Designing a minibinder against a ubiquinone-binding protein

The binder covers a patch of the target made of a short, largely hydrophobic helical stretch, a neighbouring strand and the loops beside them. The target is a ubiquinone-binding protein from Pseudomonadota, and the sequence may be just one domain of it. Nothing here is measured: every structure and every effect on binding is a prediction.

Target sequence: MREVKRSALVAQTPGRMYALVNDVESYPSFVPWCHYARVESRSAEEIVATLGVRRGPLQAEFTTRNELEPPRRVRMHLLRGPFRTLEGEWLITPIGDVGTRVELTMRFEFASSLAAMMFEPLFEQTVASLVDAFVTRARELHV

Starting binder, 68 residues: SRKEEIEEVLEEMEEFMEEVKEEYGIKQSVVEEGLRQLTEILYAGNFPLNEEFREHVRKALKRFLLSN

Computed backbone of the complex, before any changes:
């Protein structure tokens, strides 16, 4: 079981950041590695989403069920992809009067050694850069 | 069809693994396990089966074969 955790502070409200995290269809417009995104279903309790990831010659697709715990948490569960297990959590925390901490934790195990050889660099790079993409996007969105 | 595309990639990769097997003296059981794992990967996901992807698969398979 591997774990990757990344966090950042942004000058946006927690509500704005929660909405941005859940606007999965917008990811291709600001997440450099996200080639496409599609929402399979959406309700008050969950979003089922499929992301296409491209990093150079590496390409992958995965589908998650994102369990919504408003106003500050999203838990992600893998439905399809090259993992034996994948669990994720977005946690959005108010910091003082003017800031928000956005934190992403991913816990995972690939389905096989071949899957790990194919996808681990892609996945680790993806998680490491995703929070940075949200920080950049938050700066573009003025309050 | 998608199934036909996957089976084409599997056949191509089996041929590739047989070449690596002969060059490096790999056991046939390792080739069979590599093919089984690749089959599972290709049917579990929805990958673009283009040449960039296929080259990445070949590199991963060679690493797999040589580490077993």
């Amino acid at each position: 079981m591997r774990e990757v955790k990344r966090s950042a502070l942004v000058a946006q409200t927690p509500g704005r950041m929660y909405a941005l995290v859940n606007d999965v269809e917008s990811y291709p417009s600001f997440v450099p590695w996200c080639h496409y995104a599609r929402v399979e279903s959406r309700s008050a309790e969950e979003i089922v989403a499929t992301l296409g990831v491209r990093r150079g010659p590496l390409q992958a697709e995965f589908t998650t069920r994102n369990e919504l715990e408003p106003p500050r948490r999203v838990r992600m569960h893998l439905l399809r992809g090259p993992f034996r297990t994948l669990e994720g959590e977005w946690l959005i925390t108010p910091i003082g009067d003017v800031g928000t901490r956005v934190e992403l934790t991913m816990r995972f195990e690939f389905a096989s050694s071949l899957a790990a050889m194919m996808f681990e660099p892609l996945f680790e790079q993806t998680v490491a850069s995703l929070v940075d993409a949200f920080v950049t996007r938050a700066r573009e969105l003025h309050v | 069809s998608r199934k036909e595309e996957i089976e084409e990639v599997l056949e191509e990769m089996e041929e590739f693994m047989e070449e690596v097997k002969e060059e490096y003296g790999i056991k046939q059981s390792v080739v069979e396990e590599g093919l089984r794992q690749l089959t599972e990967i290709l049917y579990a996901g929805n990958f673009p089966l283009n040449e960039e992807f296929r080259e990445h698969v070949r590199k991963a398979l060679k690493r797999f074969l040589l580490s077993n």

At the start, the binder's second and third helices meet the target's helical stretch around Leu114, Met118 and Phe119, while the binder loop between them reaches target Gln59. Each round makes substitutions in the binder and compares the variant with the working design, the best so far. They are carried forward only when predicted binding improves.

Round 1. How do E52D, F53Y and F64T affect the thermodynamic favourability of binding? Prediction: It goes down. In the binder's third helix, Tyr53 keeps the contact with target Met118, but the shorter Asp52 only grazes target Pro57. Thr64 skims target Leu114 where phenylalanine rested against it, and binder Ala60 loses target Met117. Thinner hydrophobic packing is a plausible cause, though no single substitution can be blamed.

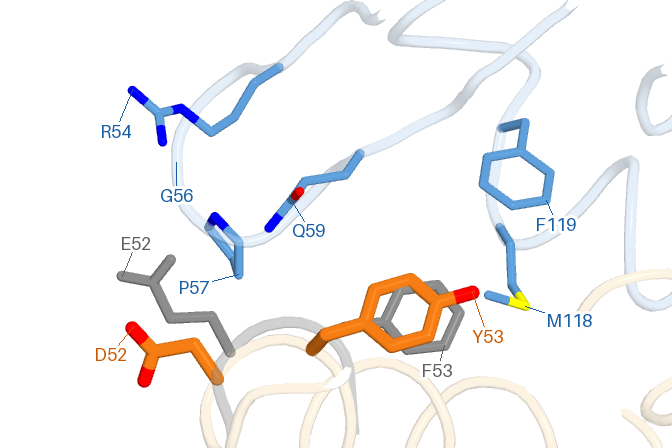
F53Y and E52D near target Pro57, Gln59 and Met118, with old side chains gray, new ones orange and target residues blue. In every panel, a dashed line is a polar contact in that particular model; the text follows the consensus of the predictions, so the two can differ.

Round 2. Do Q37L, F53M and L61W weaken or strengthen binding? Prediction: They weaken it greatly. The variant cannot be placed reliably on the target, so only the old contacts offer clues. Binder Gln37, in the second helix, hydrogen-bonds to target Ser112 and the Leu114 backbone, which leucine's side chain cannot do. Tryptophan may also crowd the spot where binder Leu61 meets Leu114.

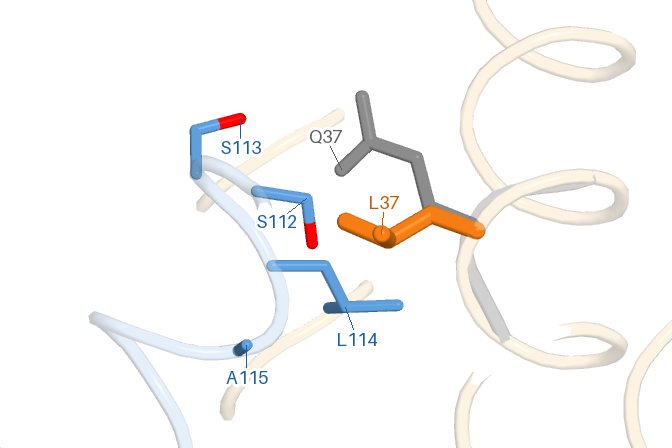
Q37L, laid onto the earlier design's pose, beside target Ser112, Ser113 and Leu114.

Round 3. How do Q37D, P48N and A60K alter the interaction with the target? Prediction: They leave it essentially unaltered. Binder Asp37 still touches target Ser112 and Leu114 but gives up the hydrogen bonds. In the loop, Asn48 gains hydrogen bonds to target Gln59, including one between backbones, while Lys60 keeps alanine's contacts with target Met117 and Met118. Gains and losses may cancel.

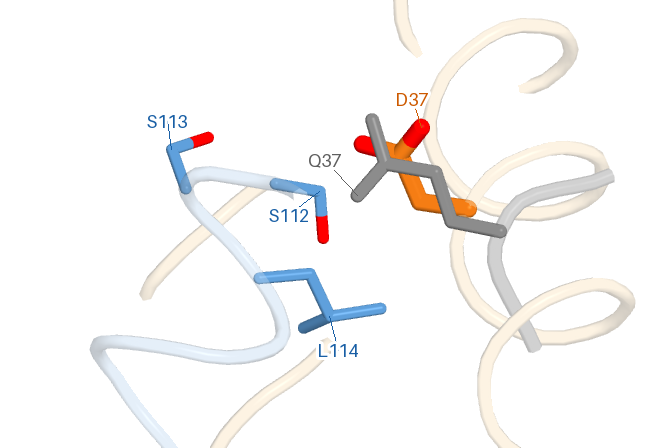
Q37D beside target Ser112, Ser113 and Leu114.

Round 4. On a budget that covers only improved binders, does L38F with N46G qualify? Prediction: It doesn't; binding is flat. Binder Phe38 lies against target Leu114 just as leucine does, and loop position 46 has no lasting contact as either asparagine or glycine. The larger hydrophobic side chain seems to fit without adding anything.

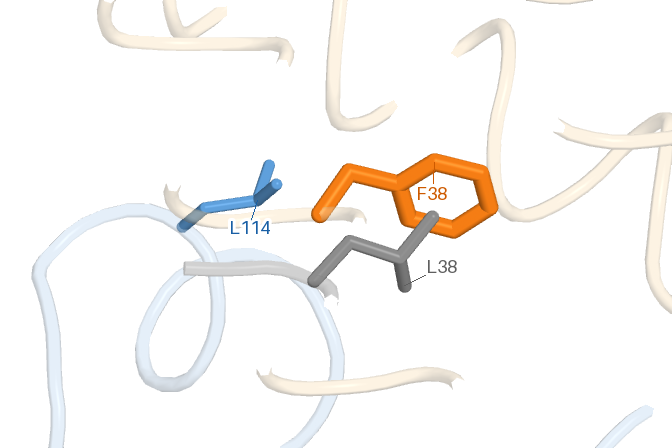
L38F next to target Leu114.

Round 5. True or false: do E52D and F53P make this a weaker binder? Prediction: True, it becomes much weaker. No dependable bound arrangement emerges to replace the contacts of binder Glu52 with target Pro57 and binder Phe53 with target Met118. Proline is the likelier culprit, since it lacks a backbone amide hydrogen and can distort a helix, and round 1 still gives a defined complex with Asp52.

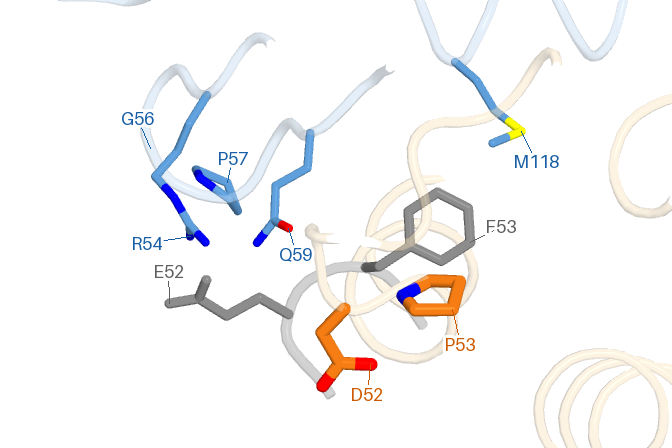
F53P and E52D, laid onto the earlier design's pose, near target Pro57, Gln59 and Met118.

Round 6. Does the I41T, E52D variant retain, exceed or fall short of the working design's binding? Prediction: It retains it. Binder Ile41, in the second helix, reaches target Leu114, Ala115, Met118 and Phe119; the smaller threonine keeps only Met118 and Phe119, at no evident cost. Binder Asp52 holds on to target Pro57 here, which suggests that E52D alone does not explain rounds 1 and 5.

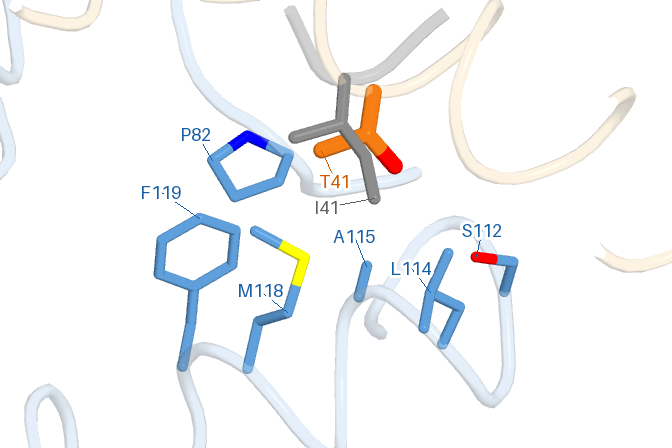
I41T among target Leu114, Ala115, Met118 and Phe119.

Round 7. What do A60V, L61F and F64A do to the favourability of binding? Prediction: It drops sharply. The variant's position on the target becomes uncertain. These third-helix residues normally cover target Leu114, Met117 and Met118. Adding bulk at binder positions 60 and 61 while removing the ring at 64 may spoil that fit, and valine is also a poorer helix former than alanine.

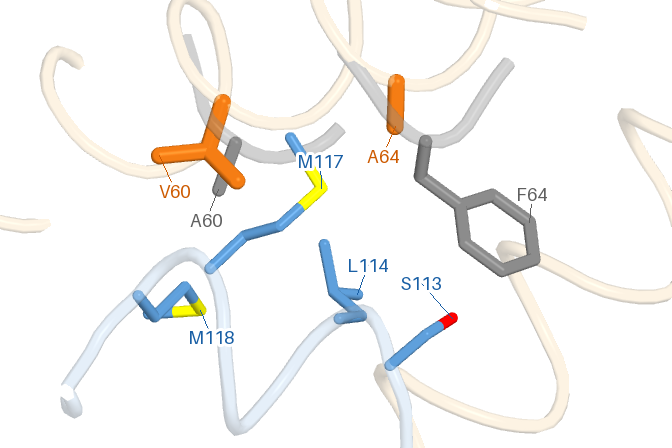
A60V and F64A near target Leu114, Met117 and Met118.

Round 8. Do N46Y and F53H strengthen or weaken binding? Prediction: Neither; it holds steady. Binder Tyr46 brushes target Ala60, Glu61 and Arg80, where asparagine had no lasting contact. The more polar His53 trades target Met118 for Gln59, so phenylalanine's contact from this binder position appears dispensable.

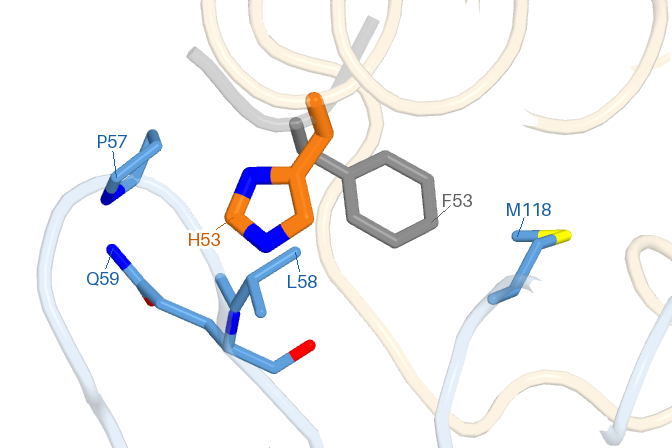
F53H near target Pro57, Leu58, Gln59 and Met118.

Round 9. How is the interaction altered by Q37M, E52N and A60Y? Prediction: It is greatly diminished. No trustworthy complex is obtained. Methionine cannot reproduce binder Gln37's hydrogen bonds, and Asn52 shortens the side chain facing target Pro57. A rigid tyrosine ring at binder position 60 may collide with target Met117 and Met118, which the flexible lysine of round 3 could accommodate.

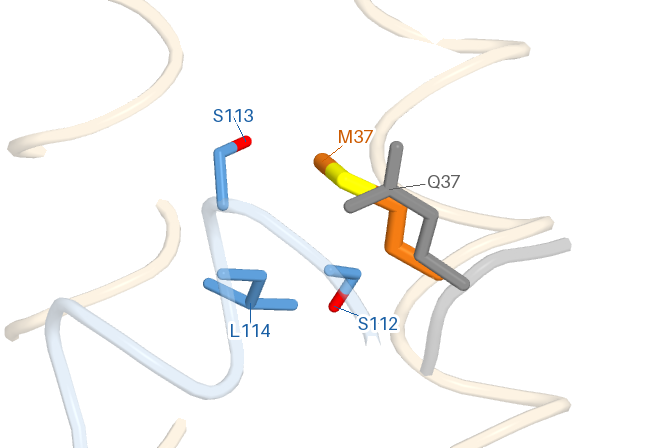
Q37M beside target Ser112, Ser113 and Leu114.

Round 10. If only gains in binding are worth paying for, does Q37K with L38N qualify? Prediction: It doesn't; binding falls steeply. The binder has no convincing placement. Both original side chains touch target Leu114, and the substitutions put a charge and a polar amide beside that hydrophobic residue. Since binder position 38 accepts phenylalanine, losing its hydrophobic character may be part of the cost.

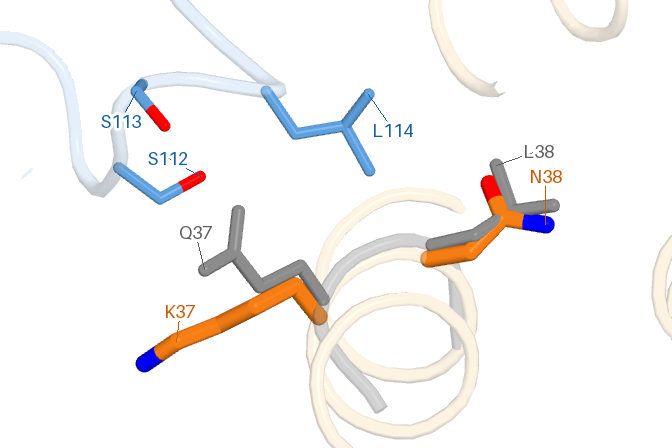
Q37K and L38N near target Ser112, Ser113 and Leu114.

Round 11. Is it true or false that Q37V and V57Y weaken binding? Prediction: True, and by a wide margin. The bound arrangement is unresolved. Valine removes binder Gln37's hydrogen bonds and is less suited to a helix. Binder Val57 only skims target Met118, yet a tyrosine there might crowd the interface or the binder's own core.

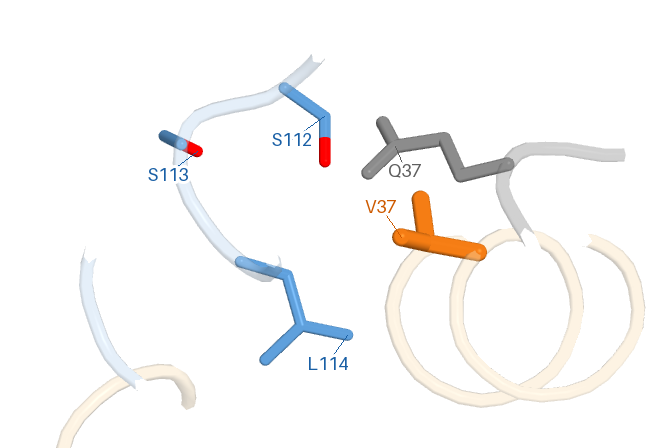
Q37V beside target Ser112, Ser113 and Leu114.

Round 12. Does the F47I, P48E variant exceed, retain or fall short of the working design's binding? Prediction: It exceeds it. Binder Ile47 keeps the contact with target Phe119. Glu48 has the backbone amide hydrogen that proline lacks and forms a backbone hydrogen bond with target Gln59, although binder Ala60 loses target Met117 and Met118. Pairing with the strand may help, but a similar bond brings no net gain in round 3. Both substitutions join the working design.

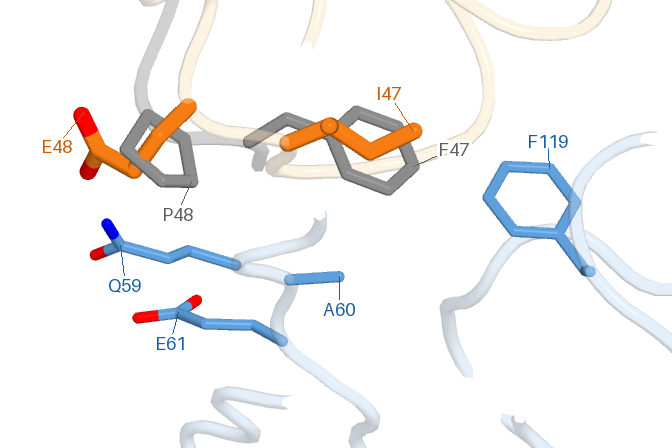
F47I and P48E near target Gln59, Ala60, Glu61 and Phe119.

Round 13. How does the favourability of binding respond to Q37M and F53G? Prediction: It goes up. Binder Met37 stays against target Ser112 and Leu114 without glutamine's hydrogen bonds. Gly53 gives up the ring's packing with target Leu58 and Met118, and other binder contacts with Met118 and Gln59 fade. However, binder Gly45 gains a backbone hydrogen bond with target Glu61, so removing the ring may let the binder settle along the strand. Both substitutions are kept, and Met37 alone is unlikely to explain round 9.

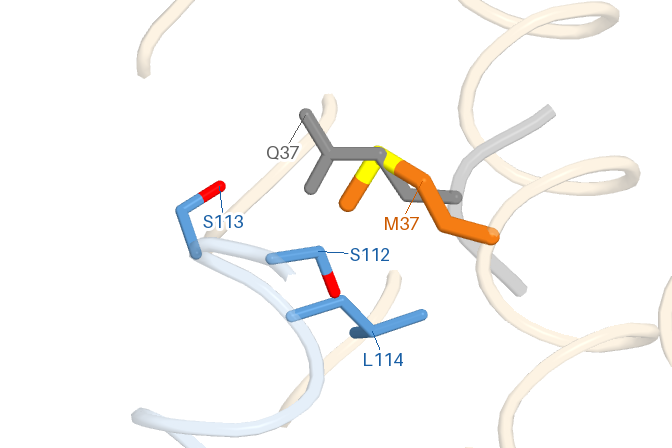
Q37M beside target Ser112, Ser113 and Leu114.

Round 14. Is binding weakened or strengthened by I41L, E52R and L61I? Prediction: It is greatly weakened. Binder Leu41 and Ile61 keep their predecessors' partners, Arg52 adds a hydrogen bond to the backbone of target Gly56, and binder Arg63 adds one to that of target Met117. Binder Glu48 loses a hydrogen bond to target Gln59, but the contacts do not explain so large a fall.

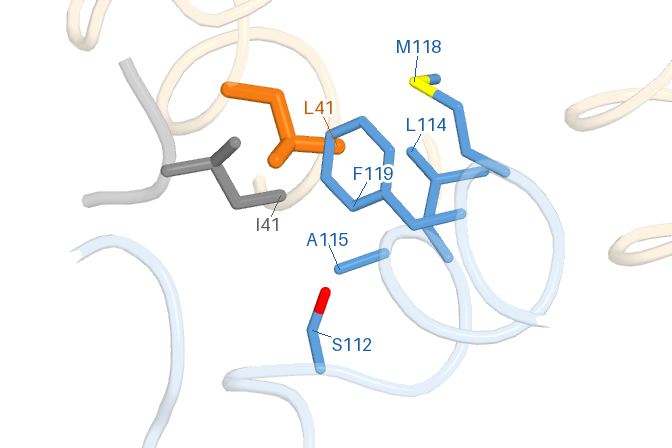
I41L among target Leu114, Ala115, Met118 and Phe119.

Round 15. How do F16Y, M37Q and H56F change the interaction? Prediction: It is enhanced. Binder Gln37 restores the hydrogen bonds to target Ser112 and the Leu114 backbone. Phe56 replaces histidine's hydrogen bond to the target Met118 backbone with hydrophobic contact, while still touching target Pro57 and Leu58. Binder Phe64 regains Leu114, and position 16, in the first helix, remains without lasting target contact. The credit cannot be divided, and all three substitutions are carried forward.

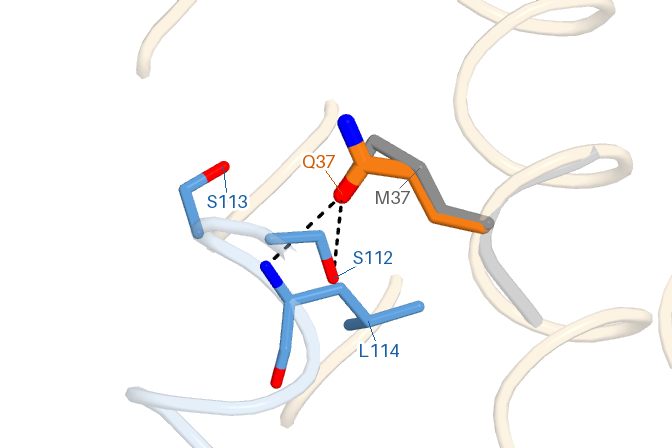
M37Q beside target Ser112, Ser113 and Leu114.

Round 16. With funds only for variants that bind better, does A44T with G53F qualify? Prediction: It doesn't; binding drops heavily. Binder Thr44 loses alanine's backbone hydrogen bond to target Gly81. Phe53 returns to target Leu58 and Met118, while the bond between binder Gly45 and target Glu61 disappears. This mirrors round 13 and suggests that the ring hinders backbone pairing, though the branched threonine could also be responsible.

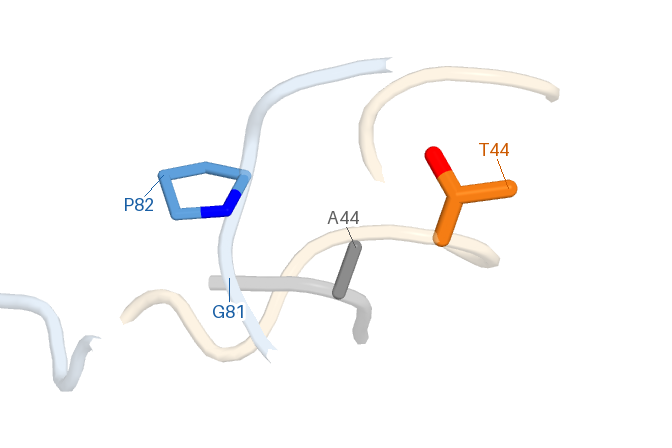
A44T near target Gly81 and Pro82.

The best design overall comes from round 15 and carries F16Y, F47I, P48E, F53G and H56F, with Gln37 restored. It is predicted to bind far better than the starting design, through a confidently modelled interface.

Final binder: SRKEEIEEVLEEMEEYMEEVKEEYGIKQSVVEEGLRQLTEILYAGNIELNEEGREFVRKALKRFLLSN

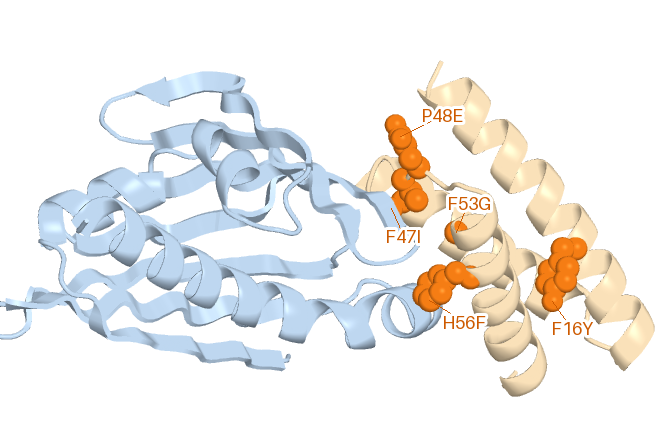
The whole final complex, with the target pale blue, the binder pale orange and side chains that differ from the start as orange spheres.

What does this target want from a binder? The predictions favor hydrophobic cover for its helical stretch: binder Leu38, Ile41, Leu61 and Phe64 around target Leu114, binder Ile41 and Ile47 against target Phe119, and binder Phe56 across target Pro57, Leu58 and Met118. At the edge, binder Gln37 supplies hydrogen bonds to target Ser112 and Leu114, although aspartate and methionine are tolerated in some combinations.

They also favor backbone pairing beside that patch, from binder Ala44, Gly45 and Glu48 to target Gly81, Glu61 and Gln59 respectively, supported by a hydrogen bond from binder Asn46 to Glu61. Small residues at binder positions 44 and 53, and a residue other than proline at 48, appear to suit this arrangement.

The predictions discourage proline at binder position 53, a polar residue at 38, aromatic bulk at 57, 60 or 61, and a small side chain at 64. Each is tested only alongside other substitutions, so these cautions remain inferences.